An arginine on a loop of the target, a DUF4157 domain-containing protein from Bacteroidales, meets the starting antibody Fv through a salt bridge, backbone hydrogen bonds and aromatic packing. All structures and binding effects described here come from computation, and none has been measured in a laboratory.

Target sequence: MKVYFSRFVPFRPFIAINLLGWIVVRSDHRGKVDEFLIRHEKIHTAQMRELLYVGFYLIYAVEWLVRRIAGGAGAYWRIGFEREAYAYQSQPSYLQERKHFAWLSYWRGR

Starting Fv: VH: QVQLVQSGAEVKKPGSSVKVSCKASGYTFILYSINWVRQAPGQGLEWMGEIDIFNDRLYYNEKFKAKATITADKSTSTAYMELSSLRSEDTAVYYCAREGDGEYYAMQYWGQGTTVTVSS VL: DIQMTQSPSSLSASVGDRVTITCRASQDIDDLLNWYQQKPGKAPKLLIYYADNLASGVPSRFSGSGSGTDFTFTISSLQPEDIATYFCQQLDGIPYTFGGGTKVEIK

In silico complex, binder last:
């Protein structure tokens, strides 16, 4: 799989972004791409496939806003997509075993 | 103004451990990585590792991975490096450094250095 | 690991002389190379980043050039305050290795 590098995106403090399944890493992390980073972004690709890609970004934005309003700062860390990705980025077999819409389990009671 | 203030000099016996601190001020601590660099007496510089505080990532020089443990405390804006099983060749000045505001590849802001002396 | 071979290991020059220091990388590192100045008892100070970009507040007599494997650092007119050891550092891959250093002295 091919990783792209950009000097412009994503902005600090983020190091990588998934653009429609394309993994873009900020160029200052060229020497720091590892299996955890790649798996994190591949989990986002799986989430995108479930939501016709554009749907992923729309739901992400809506959830960020809801989390920002409900809980203030730190909304990023409470987003279901991100919680799934961080929870399983260290598991080599996760993408083979992943259940559809796994990120929804993080929408309860939080 | 960005400032990194390190803990004071340490004299240690072989086999012991030491924890060097690096207190950051003048910026938002979690937005920038902290690097650790060592310099043995009369020697060049060696990059030891880096902690990306926001993304919770640690990067180590494999040479030091069994020797050093890099951590950070967000509540006190302080990075730490613990050196275990100290030996005489661990005698060095240890620096913390923060990446620059513009170009992320540069270590622009440096602590004053912490001298660790290991002697029996 | 990417090896950084820096030369010369030391040099002595007169005030006003042009000083040139080189670093060679063991593999192509594009322009991912920084230059630092270190005076005795002090932390290193960033002078040049990305091979040829002058850091903020650094005098214009300092410059860098090169790409790929061969890099050059130049002091156009050596000043007494430039007595120091100079290091290159590659940033293409972990570990971010430094060159061995060049000690610059005044005759």
């Amino acid at each position: 799989m091919k990783v792209y590098f950009s000097r412009f995106v994503p902005f600090r403090p983020f190091i990588a972004i998934n653009l429609l399944g394309w993994i873009v890493v900020r160029s200052d992390h060229r020497g720091k791409v590892d299996e955890f980073l790649i798996r994190h972004e591949k989990i986002h690709t799986a989430q995108m496939r479930e939501l016709l890609y554009v749907g992923f970004y729309l739901i992400y934005a809506v959830e960020w806003l809801v989390r920002r309003i409900a809980g203030g700062a730190g909304a990023y860390w409470r987003i279901g997509f991100e919680r799934e990705a961080y929870a399983y980025q260290s598991q080599p077999s996760y993408l083979q075993e992943r259940k559809h819409f796994a990120w929804l389990s993080y929408w309860r009671g939080r | 103004q960005v400032q990194l203030v390190q803990s004071g000099a340490e004299v240690k016996k072989p086999g012991s451990s030491v924890k060097v601190s690096c207190k950051a001020s003048g910026y938002t601590f979690i937005l920038y990585s902290i690097n650790w660099v060592r310099q043995a007496p009369g020697q060049g510089l060696e990059w030891m590792g880096e902690i990306d505080i926001f993304n919770d990532r640690l990067y180590y020089n494999e040479k030091f991975k069994a020797k050093a443990t890099i951590t950070a405390d967000k509540s006190t804006s302080t990075a730490y490096m613990e050196l275990s099983s100290l030996r005489s060749e661990d005698t060095a000045v240890y620096y913390c450094a923060r990446e620059g505001d513009g170009e992320y590849y540069a270590m622009q802001y440096w602590g004053q250095g912490t001298t660790v002396t290991v002697s029996s | 690991d990417i090896q950084m071979t820096q030369s010369p290991s030391s040099l002595s020059a007169s005030v006003g002389d042009r000083v040139t220091i080189t670093c060679r990388a063991s593999q192509d590192i594009d322009d991912l190379l920084n230059w630092y100045q270190q005076k005795p008892g002090k932390a290193p100070k960033l002078l040049i980043y990305y091979a040829d970009n002058l850091a903020s507040g650094v005098p214009s007599r300092f410059s860098g050039s090169g790409s790929g494997t061969d890099f050059t650092f130049t002091i156009s007119s050596l000043q007494p305050e430039d007595i120091a050891t100079y290091f290159c550092q590659q940033l293409d891959g972990i570990p971010y290795t430094f060159g061995g250093g060049t000690k610059v002295e005044i005759k």

Binder residues carry the prefix H: or L: for the heavy or light chain, and target residues have none. Numbering is sequential along each chain. Each design is made from the template, the best design so far, and compared with it.

## Design 1: CDR-H2 and CDR-L3

In H:N55F/L:D92W, the outgoing asparagine hydrogen-bonds to the P13 backbone and rests on I15, while the aspartate only grazes R30 and G31. The pair is predicted to boost binding and becomes the template. H:F55 lies against P13, F14, Y76 and W77, and L:W92 covers R30. Added nonpolar contact probably helps, though neither ring can be credited separately.

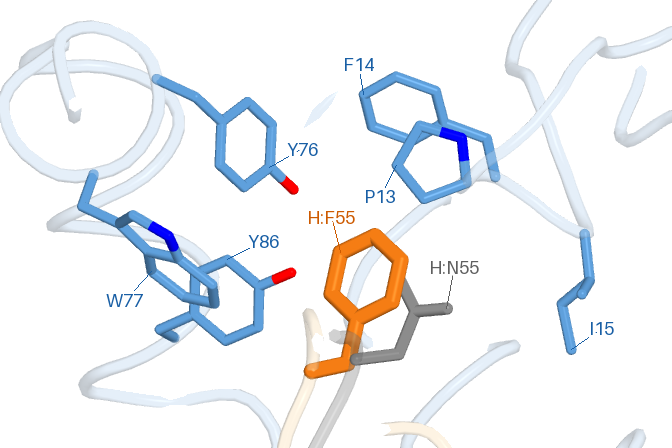
H:N55F is shown with the old side chain gray, the new one orange, and target residues including P13, F14, Y76 and W77 blue. Here and below, any dashes link polar atoms that lie close in one sampled model; only those that persist from model to model count as bonds in the text.

## Design 2: Conservative exchanges

H:E99D/L:I94L shortens a glutamate salt-bridged to R12 and reshapes an isoleucine lying against K32. Computed binding goes up, and both edits are carried forward. H:D99 keeps the salt bridge without packing against R12, and L:L94 shifts to G31. The shorter acid may fit better beside the arginine, but the contacts give no clear explanation.

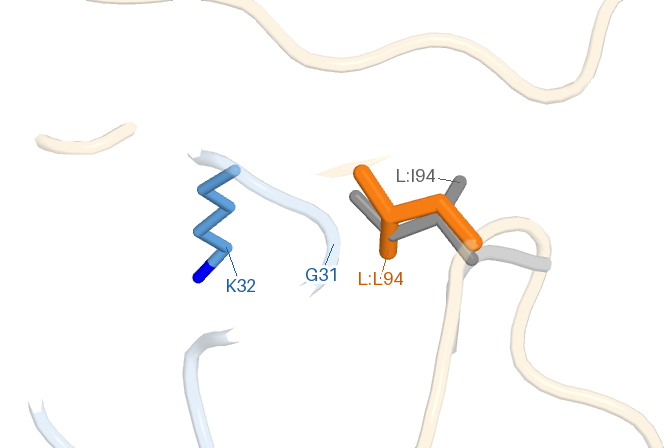
L:I94L is shown beside G31 and K32.

## Design 3: Two heavy-chain tyrosines

H:Y59T/H:Y105N replaces one tyrosine resting on K32 and another spanning R12, R26, D28 and H29. The edits are expected to reduce affinity, so the template stands. H:T59 makes no lasting contact. H:N105 stays on D28 and H29 and hydrogen-bonds to the D28 backbone, but misses both arginines. Lost ring packing along the long basic side chains is a likely cost.

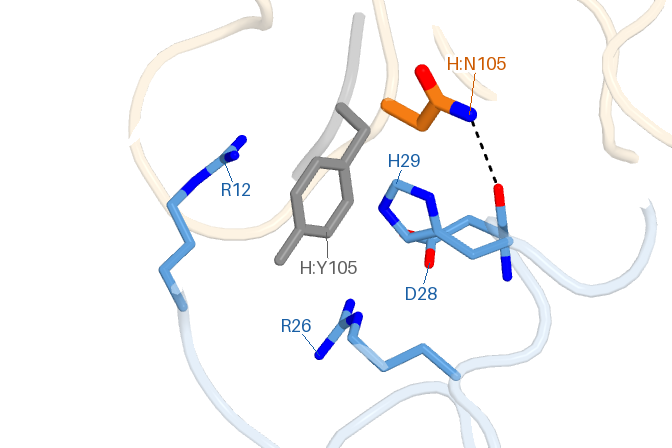
H:Y105N appears with R12, R26, D28 and H29.

## Design 4: Two heavy-chain aspartates

H:D52P/H:D99H exchanges an aspartate at the edge of P13 and the aspartate paired with R12. Computed binding goes down, and neither edit is kept. H:P52 has no stable partner, while H:H99 touches R12 without a salt bridge, and neighboring CDR-H3 residues lose contacts with that arginine. A mostly neutral histidine is probably a poor substitute for the acid, although proline may also strain CDR-H2.

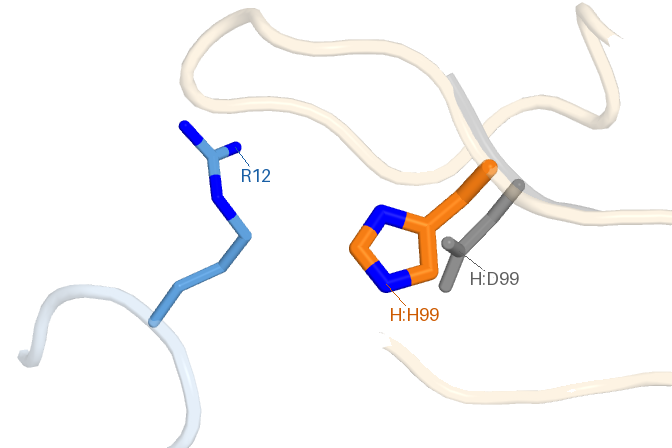
H:D99H is drawn next to R12.

## Design 5: Edits in three loops

H:L31G/H:G102F/H:Y104R/L:L94S alters leucines touching P13 and G31, along with two CDR-H3 residues whose backbones hydrogen-bond to R12. The set is predicted to diminish binding sharply and is dropped. The complex cannot be modelled reliably, so the new contacts are unknown. Crowding at the former glycine, or a positive charge near R12, could be responsible.

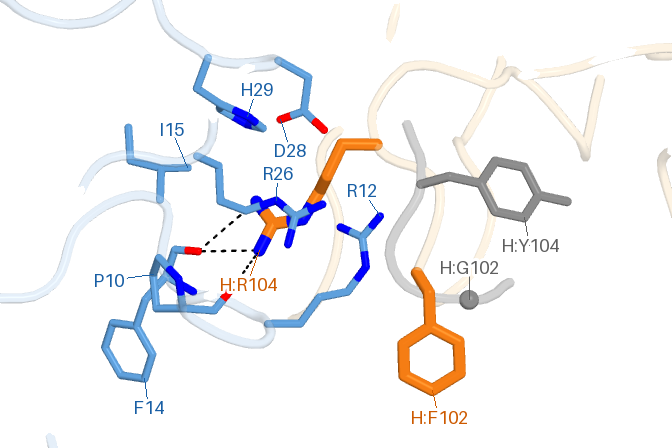
H:Y104R and H:G102F appear with target residues including R12, R26 and D28.

## Design 6: The CDR-H2 phenylalanines

H:F54Y/H:F55N changes adjacent rings that share P13, Y76 and W77, with H:F55 also reaching F14 and Y86. Computed binding goes down, leaving the template in place. H:Y54 trades W77 for F14, and H:N55 returns to hydrogen-bonding with the P13 backbone. Thinner coverage of this hydrophobic patch may explain the drop, since neither position now holds W77.

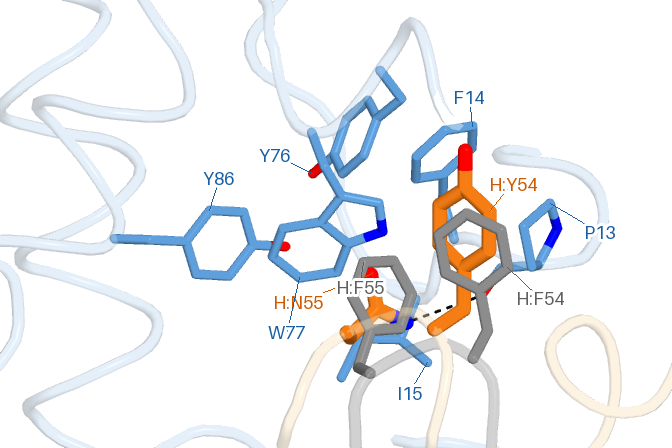
H:F55N and H:F54Y are shown near P13, F14, Y76, W77 and Y86.

## Design 7: CDR-H2 and the light chain

In H:D52E/H:F54Y/L:Y50F/L:L91G, the old aspartate brushes P13 and the phenylalanine sits on P13, Y76 and W77. The tyrosine contacts R7 and hydrogen-bonds to D28, which the leucine skims. This combination is expected to reduce affinity and is set aside. H:E52 gains a salt bridge to K32, but H:Y54 loses Y76, L:F50 loses D28, and L:G91 only grazes G31. These losses, with those of H:E103 at F11, R12 and R26, apparently outweigh the gains.

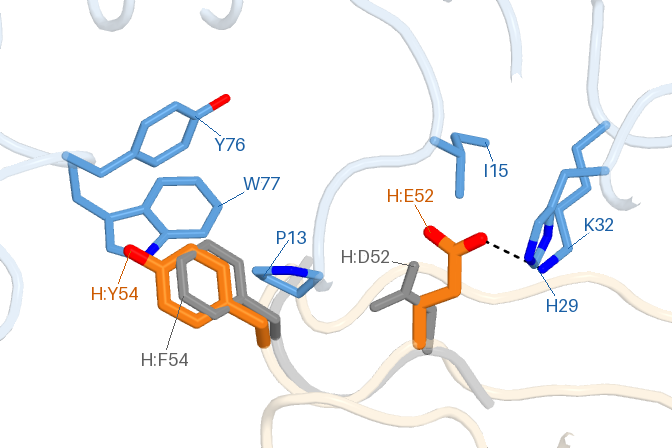
H:F54Y and H:D52E are drawn near P13, K32, Y76 and W77.

## Design 8: All three heavy-chain loops

H:L31M/H:D52L/H:I53T/H:Y104N replaces a leucine on P13, an aspartate just reaching P13, an isoleucine with no stable contact, and a tyrosine whose backbone bonds to R12. The set is expected to enhance affinity and becomes the template. H:M31 spans R12 and P13, and H:L52 meets I15. H:T53 remains off the target, while H:N104 keeps the backbone bond. Elsewhere, L:Y96 gains a hydrogen bond to K32 and H:E103 loosens its hold. The added nonpolar packing is a plausible cause, though no edit is isolated.

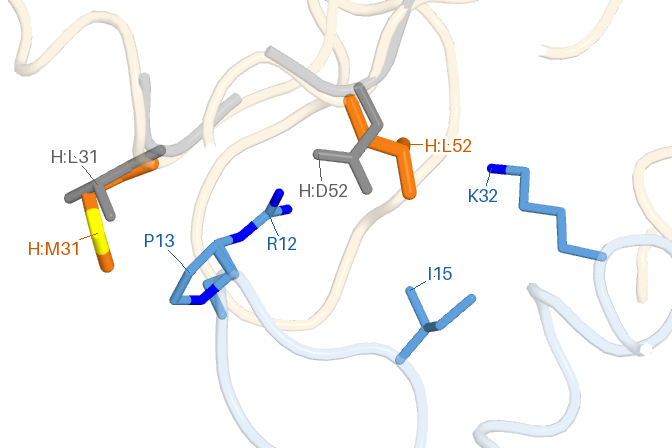
H:L31M and H:D52L appear with R12, P13, I15 and K32.

## Design 9: CDR-L1 and CDR-L3

L:D31E/L:L91F lengthens an aspartate salt-bridged to R7 and enlarges a leucine on the fringe of D28. Computed binding holds about level, and the template stays. L:E31 loses R7, while L:F91 settles against D28 as L:L32 leaves it. The new packing may offset the lost contacts.

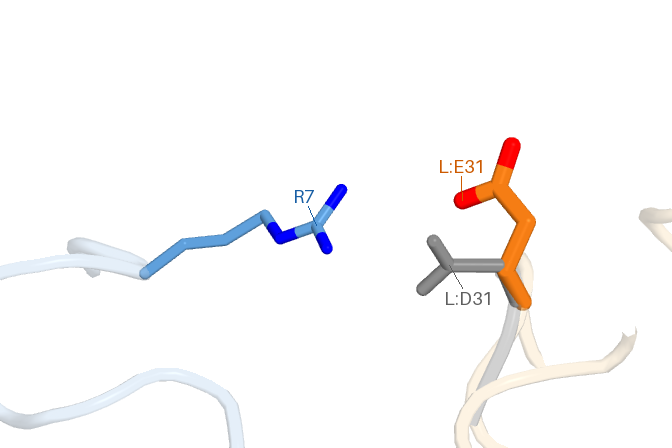
L:D31E is shown beside R7.

## Design 10: Heavy-chain charge and size

In H:I30S/H:E50G/H:E103K/H:Y105S, the isoleucine skims P13 and H:E50 pairs with K32. H:E103 lies loosely by R7, F8, R26 and D28, and the tyrosine covers R12, R26, D28 and H29. The edits are predicted to diminish binding and are discarded. H:S30 changes little, and H:G50 loses the salt bridge. H:K103 reaches F11 and R26, while H:S105 hydrogen-bonds to D28 and H29 but leaves the arginines. The new contacts probably cannot repay the missing acid and ring.

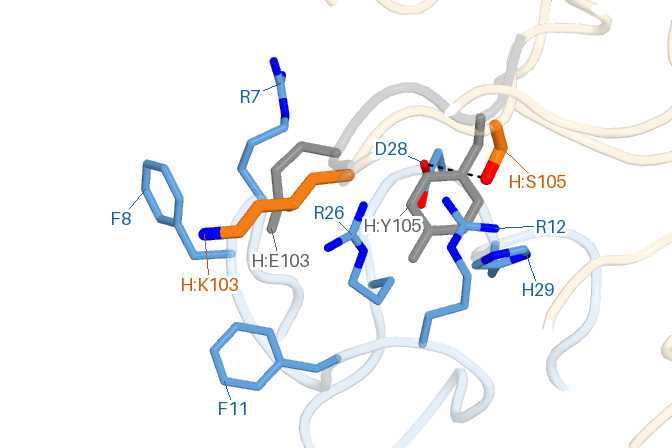
H:Y105S and H:E103K appear near F11, R12, R26, D28 and H29.

## Design 11: CDR-H2 and CDR-H3

H:L52D/H:E103Y restores aspartate in place of the leucine on I15 and replaces the glutamate loosely facing R7, F8, R26 and D28. Computed binding goes down, so the template is retained. H:Y103 finds F8, but H:D52 scarcely reaches P13, H:F55 slips off P13, and L:Y96 loses K32. Together with design 8, this suggests that a nonpolar residue suits the spot beside I15.

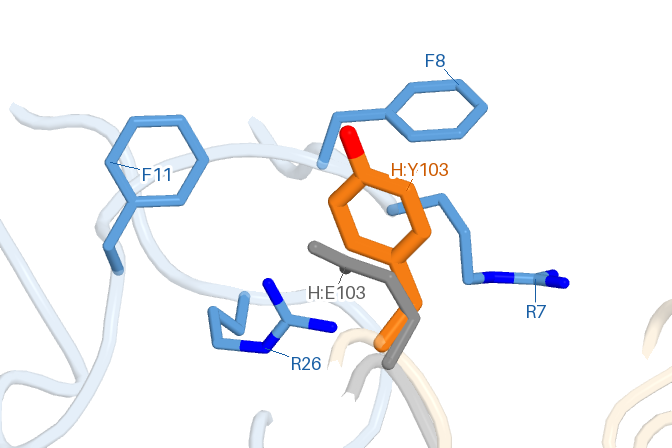
H:E103Y is drawn with R7, F8, F11 and R26.

## Design 12: One ring out, one in

H:F55N/L:L32F removes the ring on P13, F14, Y76 and W77 and adds one where leucine touches D28. Expected affinity is essentially unchanged, and the edits are not adopted. This time H:N55 contacts W77 and hydrogen-bonds to Y86, while H:F54 takes over F14. L:F32 spreads across R7, S27 and D28. Unlike in design 6, the hydrophobic patch stays covered, which may explain the tolerance, although the light-chain ring could also compensate.

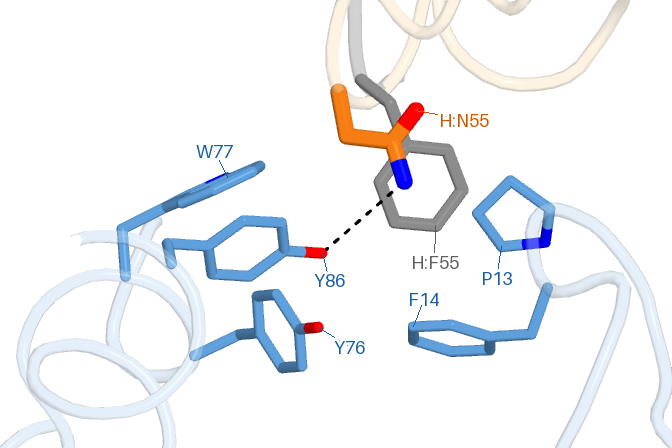
H:F55N is shown with P13, F14, Y76, W77 and Y86.

## Design 13: Across the heavy chain

H:I30D/H:R57V/H:G100S/H:Y105F changes an isoleucine grazing P13 and an arginine grazing I15, L37 and Y86. It also alters a glycine backbone-bonded to R12 and the tyrosine on R12, R26, D28 and H29. Computed binding goes down steeply, and the template stands. H:S100 and H:F105 keep their predecessors' contacts, H:D30 stays marginal, H:V57 loses touch, and L:Y96 releases K32. These modest changes do not account for so large a drop.

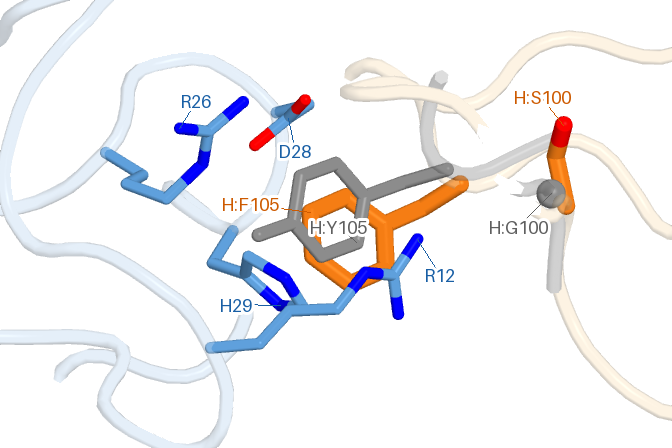
H:Y105F and H:G100S appear with R12, R26, D28 and H29.

## Design 14: Two added charges

H:G102E/L:L91K replaces another glycine backbone-bonded to R12 and the leucine bordering D28. Binding is predicted to stay much the same, so neither edit is kept. H:E102 preserves the backbone bond, suggesting that glycine is not essential here. L:K91 hydrogen-bonds to the D28 backbone but sits near K32, where repulsion may cancel the benefit.

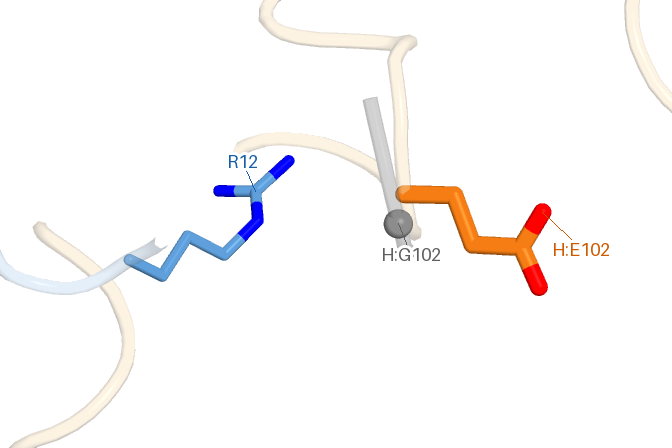
H:G102E is drawn beside R12.

## Design 15: Acidic side chains

In H:M31E/H:F55D/H:E103D/L:W92D, the methionine lies on R12 and P13, and the phenylalanine on P13, F14, Y76 and W77. The glutamate skims R26 and its surroundings, and the tryptophan covers R30. Computed binding hardly moves, and the template remains. H:E31 makes only light contact, but H:D55 touches W77 and hydrogen-bonds to Y86 as H:F54 picks up F14. H:D103 and L:D92 form salt bridges with R26 and R30, respectively. Polar pairing seems able to stand in for the packing gained in design 1.

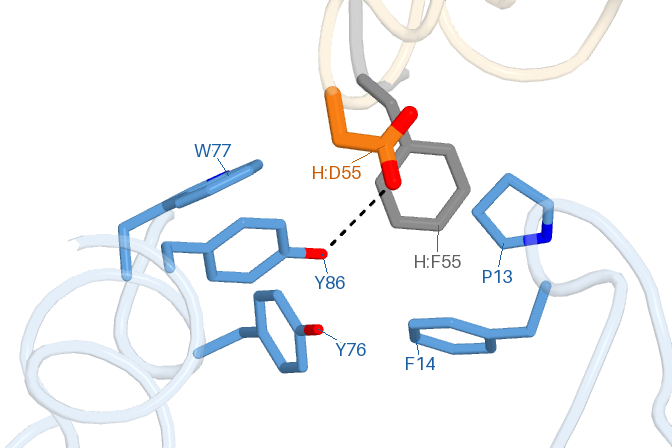
H:F55D appears with P13, F14, Y76, W77 and Y86.

## Design 16: Two aromatic side chains

H:M31W/L:L91F enlarges the methionine on R12 and P13 and the leucine bordering D28. The pair is expected to leave affinity about where it is and is not carried forward. H:W31 only brushes R12 and P13, while L:F91 again rests on D28. A small loss and a small gain in packing may balance.

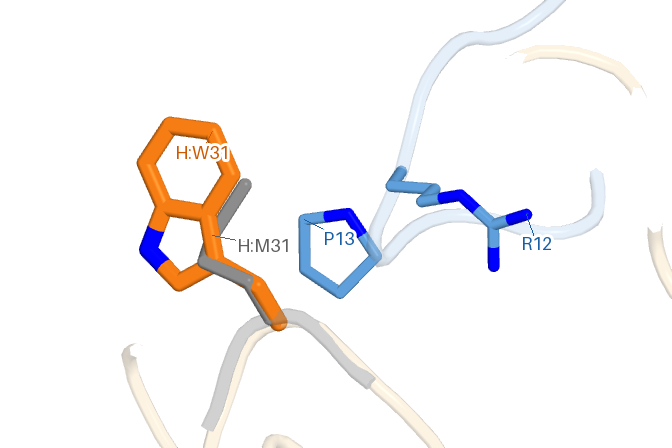
H:M31W is shown next to R12 and P13.

## The final design and what the target favors

Design 8 is the best overall, carrying H:L31M/H:D52L/H:I53T/H:N55F/H:E99D/H:Y104N/L:D92W/L:I94L. Its predicted binding is far better than that of the starting Fv, and its interface is modelled with moderate confidence.

Final Fv: VH: QVQLVQSGAEVKKPGSSVKVSCKASGYTFIMYSINWVRQAPGQGLEWMGEILTFFDRLYYNEKFKAKATITADKSTSTAYMELSSLRSEDTAVYYCARDGDGENYAMQYWGQGTTVTVSS VL: DIQMTQSPSSLSASVGDRVTITCRASQDIDDLLNWYQQKPGKAPKLLIYYADNLASGVPSRFSGSGSGTDFTFTISSLQPEDIATYFCQQLWGLPYTFGGGTKVEIK

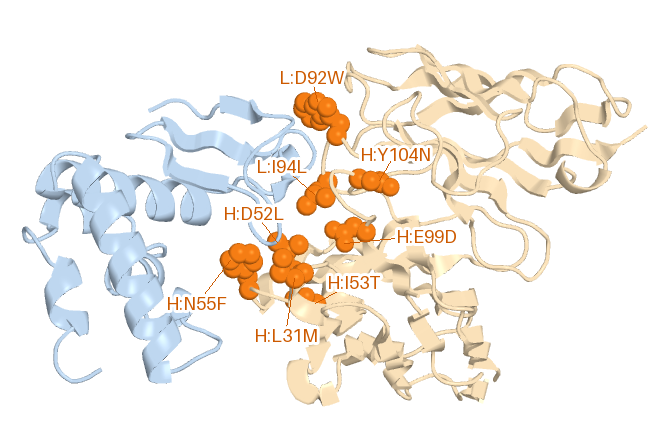
The final complex is shown with the target pale blue, the binder pale orange, and side chains that differ from the start as orange spheres.

The predictions favor a binder that encloses R12 with an acid at H:99 and backbone hydrogen bonds from H:100, H:102 and H:104. They also favor tyrosine at H:105, spanning R12, R26, D28 and H29. Around P13, I15, Y76 and W77, the preferred surface is nonpolar, with methionine at H:31, leucine at H:52 and phenylalanine at H:54. K32 is best met by H:E50 and H:Y59.

H:55 and L:92 carry rings in the best design, but in some combinations polar residues that pair with Y86 or R30 do about as well. H:31 and L:91 also accept varied side chains.

The predictions disfavor designs that remove the acids facing R12 or K32, replace H:Y105, put tyrosine at H:54, or bring bulk and positive charge together beside R12. Because every edit is tested alongside others, these preferences for individual positions remain inferences.